Designing a minibinder for a HicB family antitoxin

The target is a bacterial type II toxin-antitoxin system HicB family antitoxin, or possibly one domain of it: MKYEKFLVVIEKGPKNFCAYSPDLPGVFTTGKTREETERNMLEALQLHVDGMKADGDKIPRPESSALTMMVEVPTKTEAKKRLEKDKVKPNSWPKLSSRALTSR

The starting design is a 93-residue minibinder: DEKERIAKEFMKEVREKENVELEDGILYIYYEGKKYPIPVKVRGILVLRPEKAKARKVKKGVKSIEEGLDILEDVLEFKPVREYFVKYLEAAQ

Computed backbone of the complex, before any changes:
Amino acid sequence: MKYEKFLVVIEKGPKNFCAYSPDLPGVFTTGKTREETERNMLEALQLHVDGMKADGDKIPRPESSALTMMVEVPTKTEAKKRLEKDKVKPNSWPKLSSRALTSR
Amino acid sequence: DEKERIAKEFMKEVREKENVELEDGILYIYYEGKKYPIPVKVRGILVLRPEKAKARKVKKGVKSIEEGLDILEDVLEFKPVREYFVKYLEAAQ
Repeated sequence: MKYEKFLVVIEKGPKNFCAYSPDLPGVFTTGKTREETERNMLEALQLHVDGMKADGDKIPRPESSALTMMVEVPTKTEAKKRLEKDKVKPNSWPKLSSRALTSR
Repeated sequence: DEKERIAKEFMKEVREKENVELEDGILYIYYEGKKYPIPVKVRGILVLRPEKAKARKVKKGVKSIEEGLDILEDVLEFKPVREYFVKYLEAAQ
């Protein structure tokens, strides 16, 4: 039995949650809770993959990854003090590679 | 935004004109002279394939047109779904 890992994103909306996958477009579910939405999404992904195989379609290779970053959310006063101290200039900030943030 | 407007106009026209058929959990919606197969399962499961404007039959789909349209409208409240759905509409040219 062979398995593939598809990235799943869950978004909270006003009335419910929604799930989708950047790795397998076109599959969408909802649920009243995050946990229900996760269960629905697994079922939906399996249904779609089963159907694609039955149709002879190629299953897309999962290429997505995700991470979370801790970003300080300062007060308005703290933010203004930081900007004055650093005197932020256009294009003067070094670009930050996403790989540098995954050293944990 | 533009895709939110398109999705809302789609739902409004579909509900007003009632150009919708239901077969085996698939909504067949006639919109702007084209037929869109939209499979809807009772738990809000939608599977769309924009490259062929084709939808897979769902054995345990919704039992009524109104239930199916409600689910479709619910998922279209999410931006990633609207973006994909607009591409789906365009692919059915």

The site spans the target's strands around E11, C18, Y20 and V27 to T30, its helix from N40 to D55, and nearby loops. The binder lays a strand beside target F28, while its second and third helices and the loop between them cover the target's sheet. All structures and outcomes here are computed, and none is measured. Each step changes binder residues in the running best and is compared with it.

1. What does Y84F do? The tyrosine, in the binder's third helix, rests against target P25, G26 and F28. Predicted affinity stays about the same, and the starting design remains the running best. Phenylalanine covers the same patch, which suggests that the hydroxyl adds little.

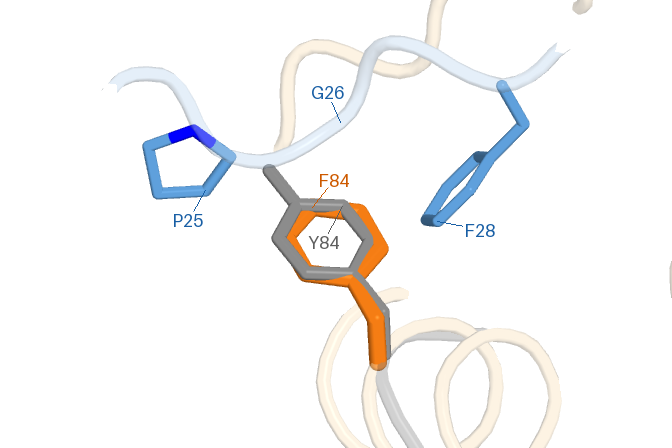
Y84F beside target P25, G26 and F28, with the old side chain gray, the new one orange and the target's residues blue. Only one of the repeated predictions is pictured each time, with dashes for its possible hydrogen bonds; only those that persist from model to model count as bonds in the text.

2. How does Y84W fare, with a larger ring replacing the tyrosine over target P25, G26 and F28? Again predicted affinity hardly moves, so the tyrosine stays. Tryptophan reaches no new partner. This patch seems to accept different aromatic rings without rewarding extra size.

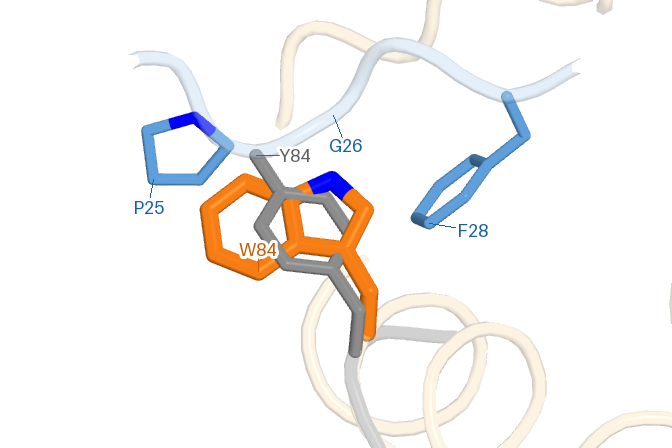
Y84W with target P25, G26 and F28.

3. What happens with V75L, in the binder's second helix, where valine touches target T30? Predicted affinity rises, and this design becomes the running best. Leucine extends across target F28, T29 and T30. Binder V47 also gains contact with target V27, while binder E77 loses its salt bridge to target K15. The longer side chain probably buries more of the target's strand, outweighing an exposed charge pair.

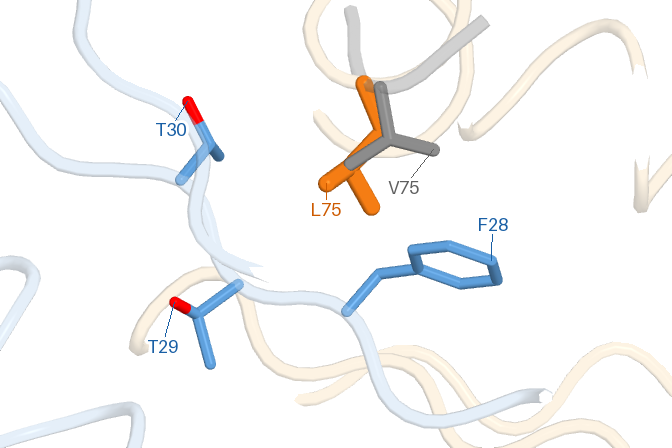
V75L with target F28, T29 and T30.

4. What comes of I45T in the binder's strand, where isoleucine lies against target T29, E43 and A44? Predicted affinity is essentially level, and the substitution is dropped. Threonine keeps the contact with target A44 and hydrogen-bonds to target T29. Both side chains branch near the backbone and suit a strand, and the new bond may offset the lost nonpolar surface.

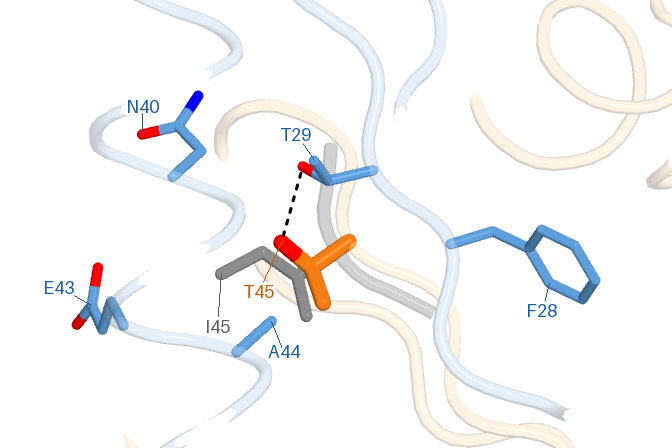
I45T with target F28, T29, N40, E43 and A44.

5. How does the design respond to K52E/P80I/Y84I? Loop residue K52 forms a salt bridge with target D57. In the third helix, P80 meets target E11 and Y20, and Y84 covers target P25, G26 and F28. Predicted affinity falls, so none is kept. Glutamate loses the bridge, I80 trades target E11 for F28, and I84 retains only target F28. An acid near the target's aspartates and a missing ring are both plausible costs, though their shares cannot be separated.

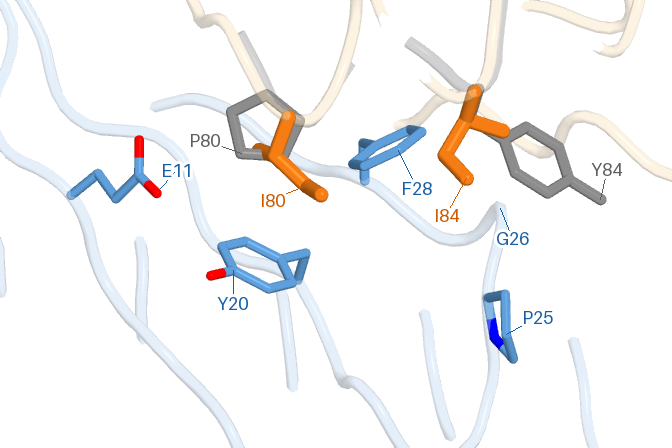
P80I and Y84I with target E11, Y20, P25, G26 and F28.

6. What about K41Y/V47R/R56Y? Loop residue K41 touches target L47, strand residue V47 touches target V27 and H48, and loop residue R56 contacts target G51 and pairs with target D55. Predicted affinity rises, and all three enter the running best. Y41 lies against target A44 and L47 and hydrogen-bonds to the backbone of target N40. R47 bonds through its backbone to target G26 and H48 and forms salt bridges with target D55 and D57, while Y56 has no lasting partner. Better packing and charge pairing could both contribute, but no single substitution can take the credit.

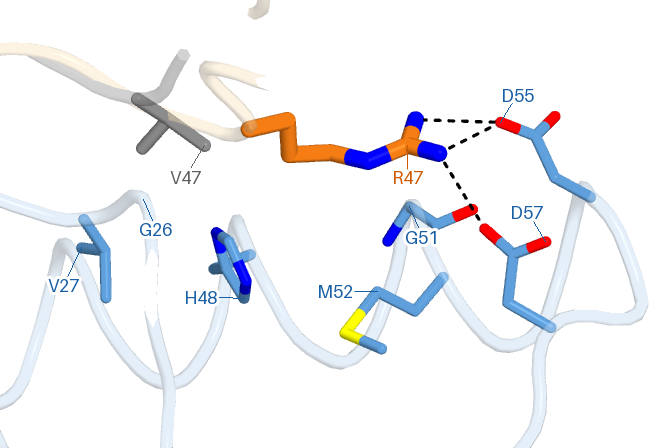
V47R with target G26, V27, H48, G51, M52, D55 and D57.

7. What is the effect of Y41Q, replacing the ring that meets target N40, A44 and L47? There is no appreciable change in predicted affinity, and the running best keeps its tyrosine. Glutamine only grazes target L47. The ring's contacts therefore appear dispensable, however useful they look in the model.

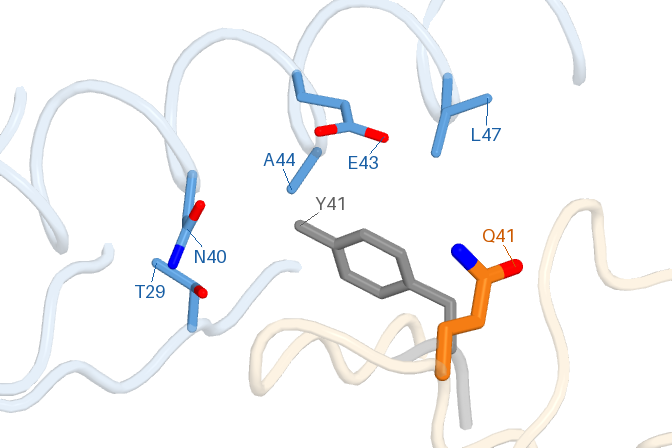
Y41Q with target T29, N40, E43, A44 and L47.

8. Where does Y41F/G44K/R47N lead? Y41 meets target N40, A44 and L47, strand residue G44 brushes target F28 and T29, and R47 contacts target G26, H48 and G51 while pairing with D55 and D57. Predicted affinity falls, and the set is discarded. K44 gains backbone bonds to target T29 and T30, but F41 has no steady partner and N47 makes only glancing contacts. Binder R49 also loses target D57. Asparagine offers neither charge nor much nonpolar surface, which may explain part of the loss.

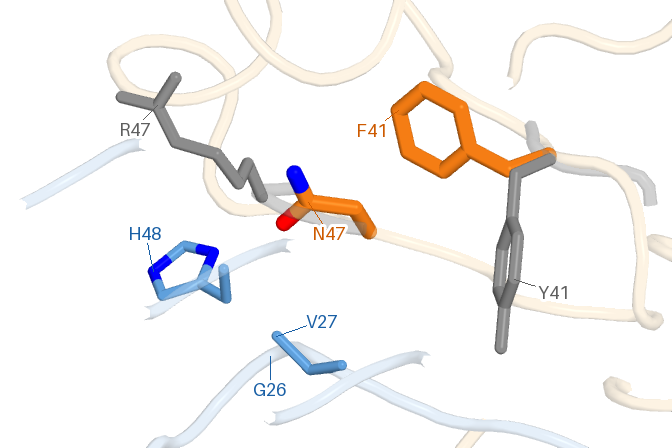
R47N and Y41F with target G26, V27 and H48, the old binder laid onto the new pose.

9. And Y41L, with leucine replacing the tyrosine beside target N40, A44 and L47? Here predicted affinity falls, so tyrosine stays. Leucine merely skims target L47, just as glutamine does at no cost, so the contacts do not explain the difference. This loop position may prefer a side chain with a polar end.

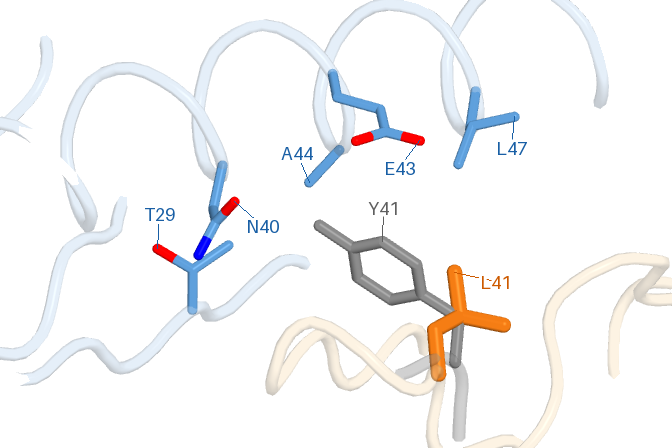
Y41L with target T29, N40, E43, A44 and L47.

10. What follows from G44M/K54S/L75A? G44 lightly touches target F28 and T29, loop residue K54 grazes target D55, and L75 sits against target F28 and T29. Predicted affinity falls sharply, leaving the running best unchanged. The binder shifts on the target, and binder L48 loses its backbone bond to target G26. M44 engages target F28, S54 has no stable contact, and A75 scarcely reaches target T30. Shrinking position 75 is a likely contributor, given step 3, though a bulky residue at 44 could also displace the strand.

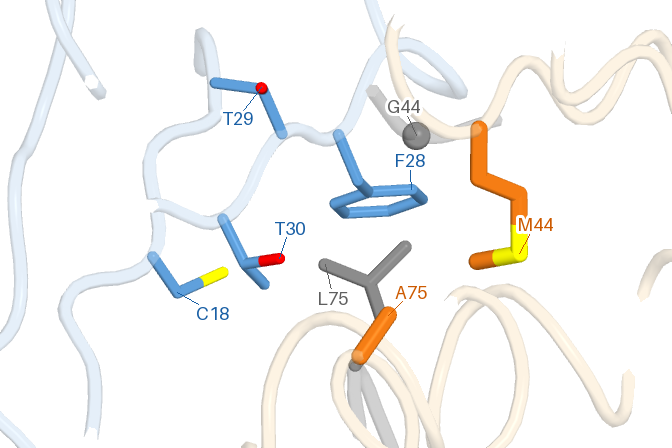
L75A and G44M with target C18, F28, T29 and T30.

11. How does I45R/P80I/V81I turn out? In this running best, I45 shares a backbone hydrogen bond with target F28. In the third helix, P80 touches target E11 and Y20, and V81 touches target F28. The result is a large fall in predicted affinity, and nothing carries forward. R45 forms a salt bridge with target E43 but loses the backbone bond. I80 keeps only target Y20, I81 adds target C18, and binder L75 comes off target F28. The new contacts probably cannot repay the disturbed fit around that ring.

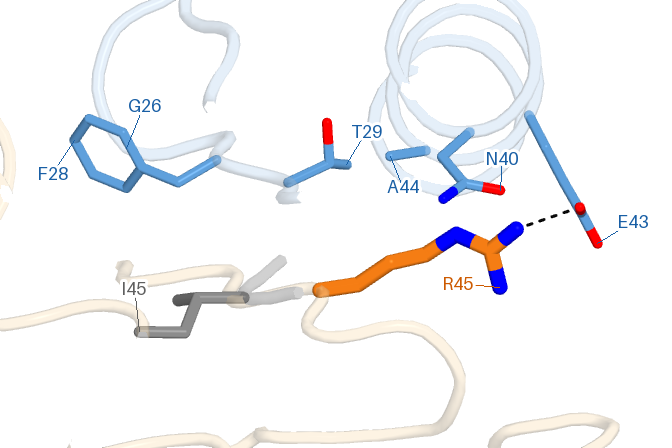
I45R with target G26, F28, T29, N40, E43 and A44.

12. What does R43I/L46V/L48R bring? Loop residue R43 bonds to target T30 and N40 and pairs with target E43. Strand residue L46 lies against target A44 and L47, and L48, just past the strand, has a backbone bond to target G26. Predicted affinity falls, and the running best stands. I43 keeps the bond to target T30 but cannot form a salt bridge, V46 adds target H48, and R48 leaves target G26 for faint contacts with H48, G51 and D55. Lost anchoring at either end of the strand may be responsible.

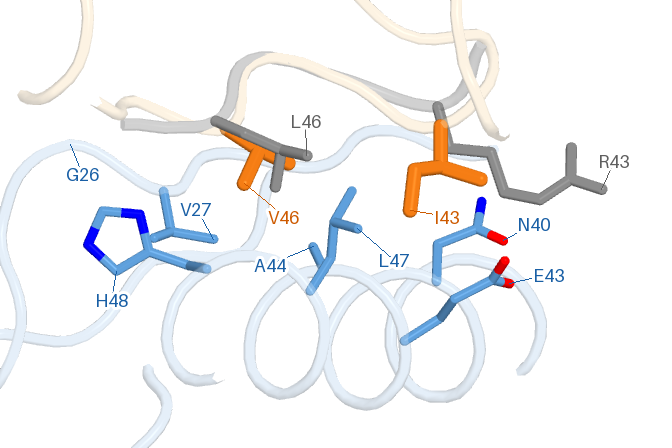
R43I and L46V with target G26, V27, N40, E43, A44, L47 and H48.

13. What happens with K54Q, where the lysine only brushes target D55? Predicted affinity holds steady, and the lysine is retained. Glutamine finds no lasting partner. A charge that is merely near an acid, without a steady salt bridge, seems to be worth little.

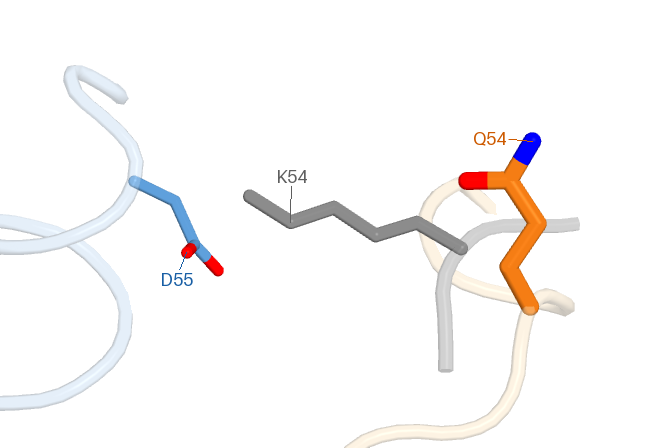
K54Q with target D55.

14. How does G44E/R49I/Y84F compare? G44 grazes target F28 and T29, loop residue R49 pairs with target D55 and D57, and Y84 covers target P25, G26 and F28. Predicted affinity falls steeply, and the set is rejected. E44 makes only light contacts, I49 has no stable partner, and F84 keeps the tyrosine's patch. Since Y84F alone is neutral in the starting design, suspicion rests on the other two, which add an acid and remove a base at a site rich in acids.

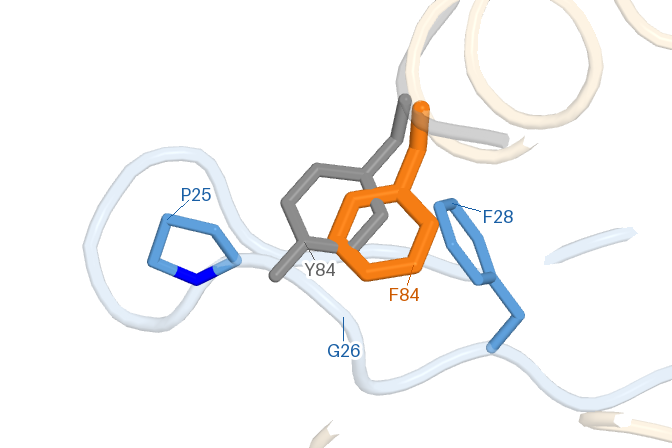
Y84F with target P25, G26 and F28.

15. What results from Y41P/R43K/F78L? Y41 meets target N40, A44 and L47, and R43 engages target T30, N40 and E43. F78, in the loop between the second and third helices, nestles among target E11, G13, F17 and C18. Predicted affinity falls a long way, and none is adopted. The model cannot place the binder reliably, so there are no new contacts to interpret. Proline may strain its loop, lysine has fewer ways to hydrogen-bond than arginine, and leucine may underfill the ring's space, but these remain guesses.

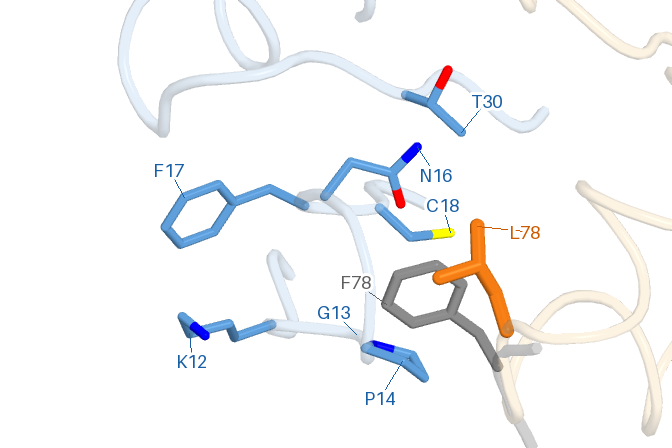
F78L with target K12, G13, P14, N16, F17, C18 and T30.

16. What about Y41F/I45N/L46F? Y41 touches target N40, A44 and L47, I45 bonds to the backbone of target F28, and L46 rests against target A44 and L47. The fall in predicted affinity is large, so the running best is unchanged. F41 and N45 have no steady partners, and F46 only skims target G26. Asparagine is a poor strand former and phenylalanine needs more room than leucine, so either could unseat this segment.

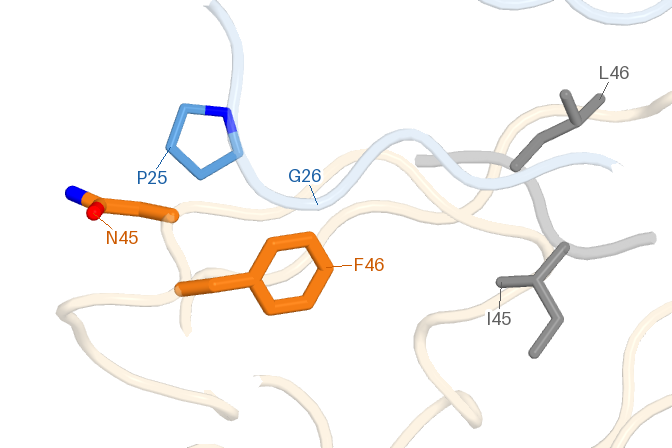
L46F and I45N with target P25 and G26, the old binder laid onto the new pose.

17. What is the outcome of Y41Q/R47V/A55P? Y41 meets target N40, A44 and L47, R47 engages target G26, H48, G51, D55 and D57, and loop residue A55 has no steady partner. Predicted affinity rises, making this the running best. Q41 grazes target L47, V47 sits against target V27 and H48, and P55 has no steady partner either. Binder K52 now pairs with target D55, and binder Y56 reaches target L47. Y41Q alone is neutral in step 7, so valine's fit in the strand or proline's stiffening of the loop may matter more, though neither is isolated.

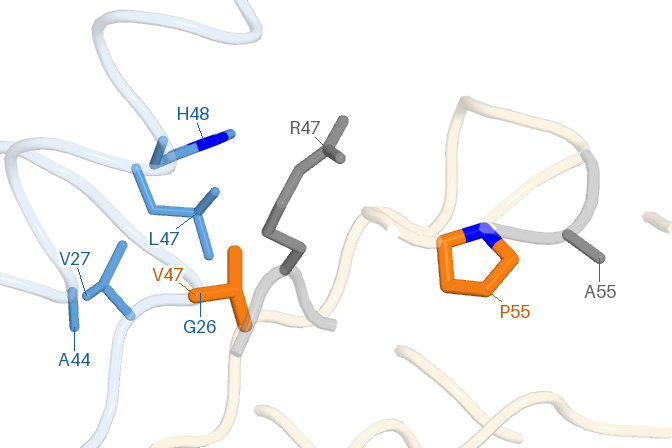
R47V and A55P with target G26, V27, A44, L47 and H48, the old binder laid onto the new pose.

18. How does R43K/L48R/Y84N fare? R43 bonds to target N40 and pairs with target E43, L48 shares a backbone bond with target G26, and Y84 covers target P25, G26 and F28. Predicted affinity falls heavily, and all three are dropped. K43 turns to target T30 and E36, N84 retains only target F28, and R48 forms salt bridges with target D55 and D57 but gives up G26. Binder K52 loses target D55 too. As in step 12, arginine at 48 comes with a lost backbone bond, and the new charge pairs apparently cannot cover the combined losses.

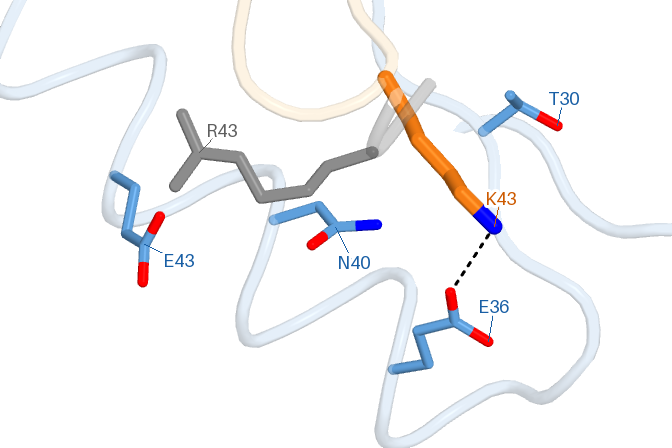
R43K with target T30, E36, N40 and E43.

19. What does L46Y do, now that this leucine shares a backbone bond with target F28? Predicted affinity falls sharply, and leucine stays. Tyrosine keeps that bond, and the only loss is between binder F78 and target N16, so the contacts do not account for the drop. The ring may be too bulky for this part of the strand.

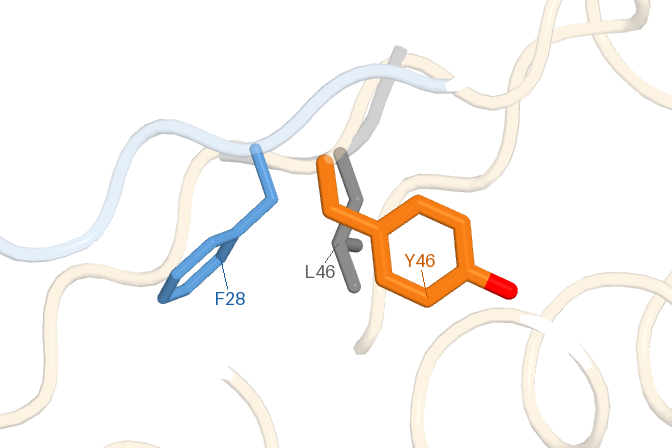
L46Y with target F28.

The overall best is the design from step 17, with predicted affinity far above that of the start and a confidently modelled interface. Its net substitutions are K41Q/A55P/R56Y/V75L, position 47 having returned to valine.

Its sequence is: DEKERIAKEFMKEVREKENVELEDGILYIYYEGKKYPIPVQVRGILVLRPEKAKPYKVKKGVKSIEEGLDILEDLLEFKPVREYFVKYLEAAQ

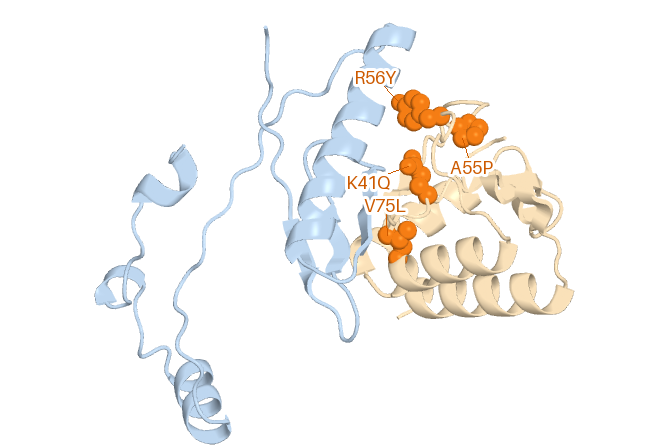
The whole final complex, with the target pale blue, the binder pale orange and the side chains that differ from the start shown as orange spheres.

What does this target want from a binder? The predictions favor a strand paired with its own, with binder G44, L46 and L48 bonded to the backbones of target T30, F28 and G26. Between them, compact branched side chains fit: isoleucine at binder 45, where threonine is tolerated, and valine at 47 against target V27 and H48. Positive charges flank the strand, with binder R43 facing target E43, and binder R49 and K52 facing the acidic patch of target D55 and D57. Binder Y56 lies along target L47, H48 and G51, though its own contribution is untested.

Over the target's sheet, the predictions favor nonpolar cover. Leucine at binder 75 is the one gain traced to a single substitution. Binder F78, P80 and V81 complete that surface, and position 84 accepts tyrosine, phenylalanine or tryptophan over target P25, G26 and F28.

The clearest things to avoid, as modelled, are tyrosine at binder 46 and leucine at 41. Evidence from combined substitutions also argues, less firmly, against replacing G44, R43 or R49, putting arginine at 48 or an acid at 52, shrinking 75 or 78, and removing the ring at 84. Designs that gain a salt bridge while losing the strand's backbone pairing fare worse in these predictions.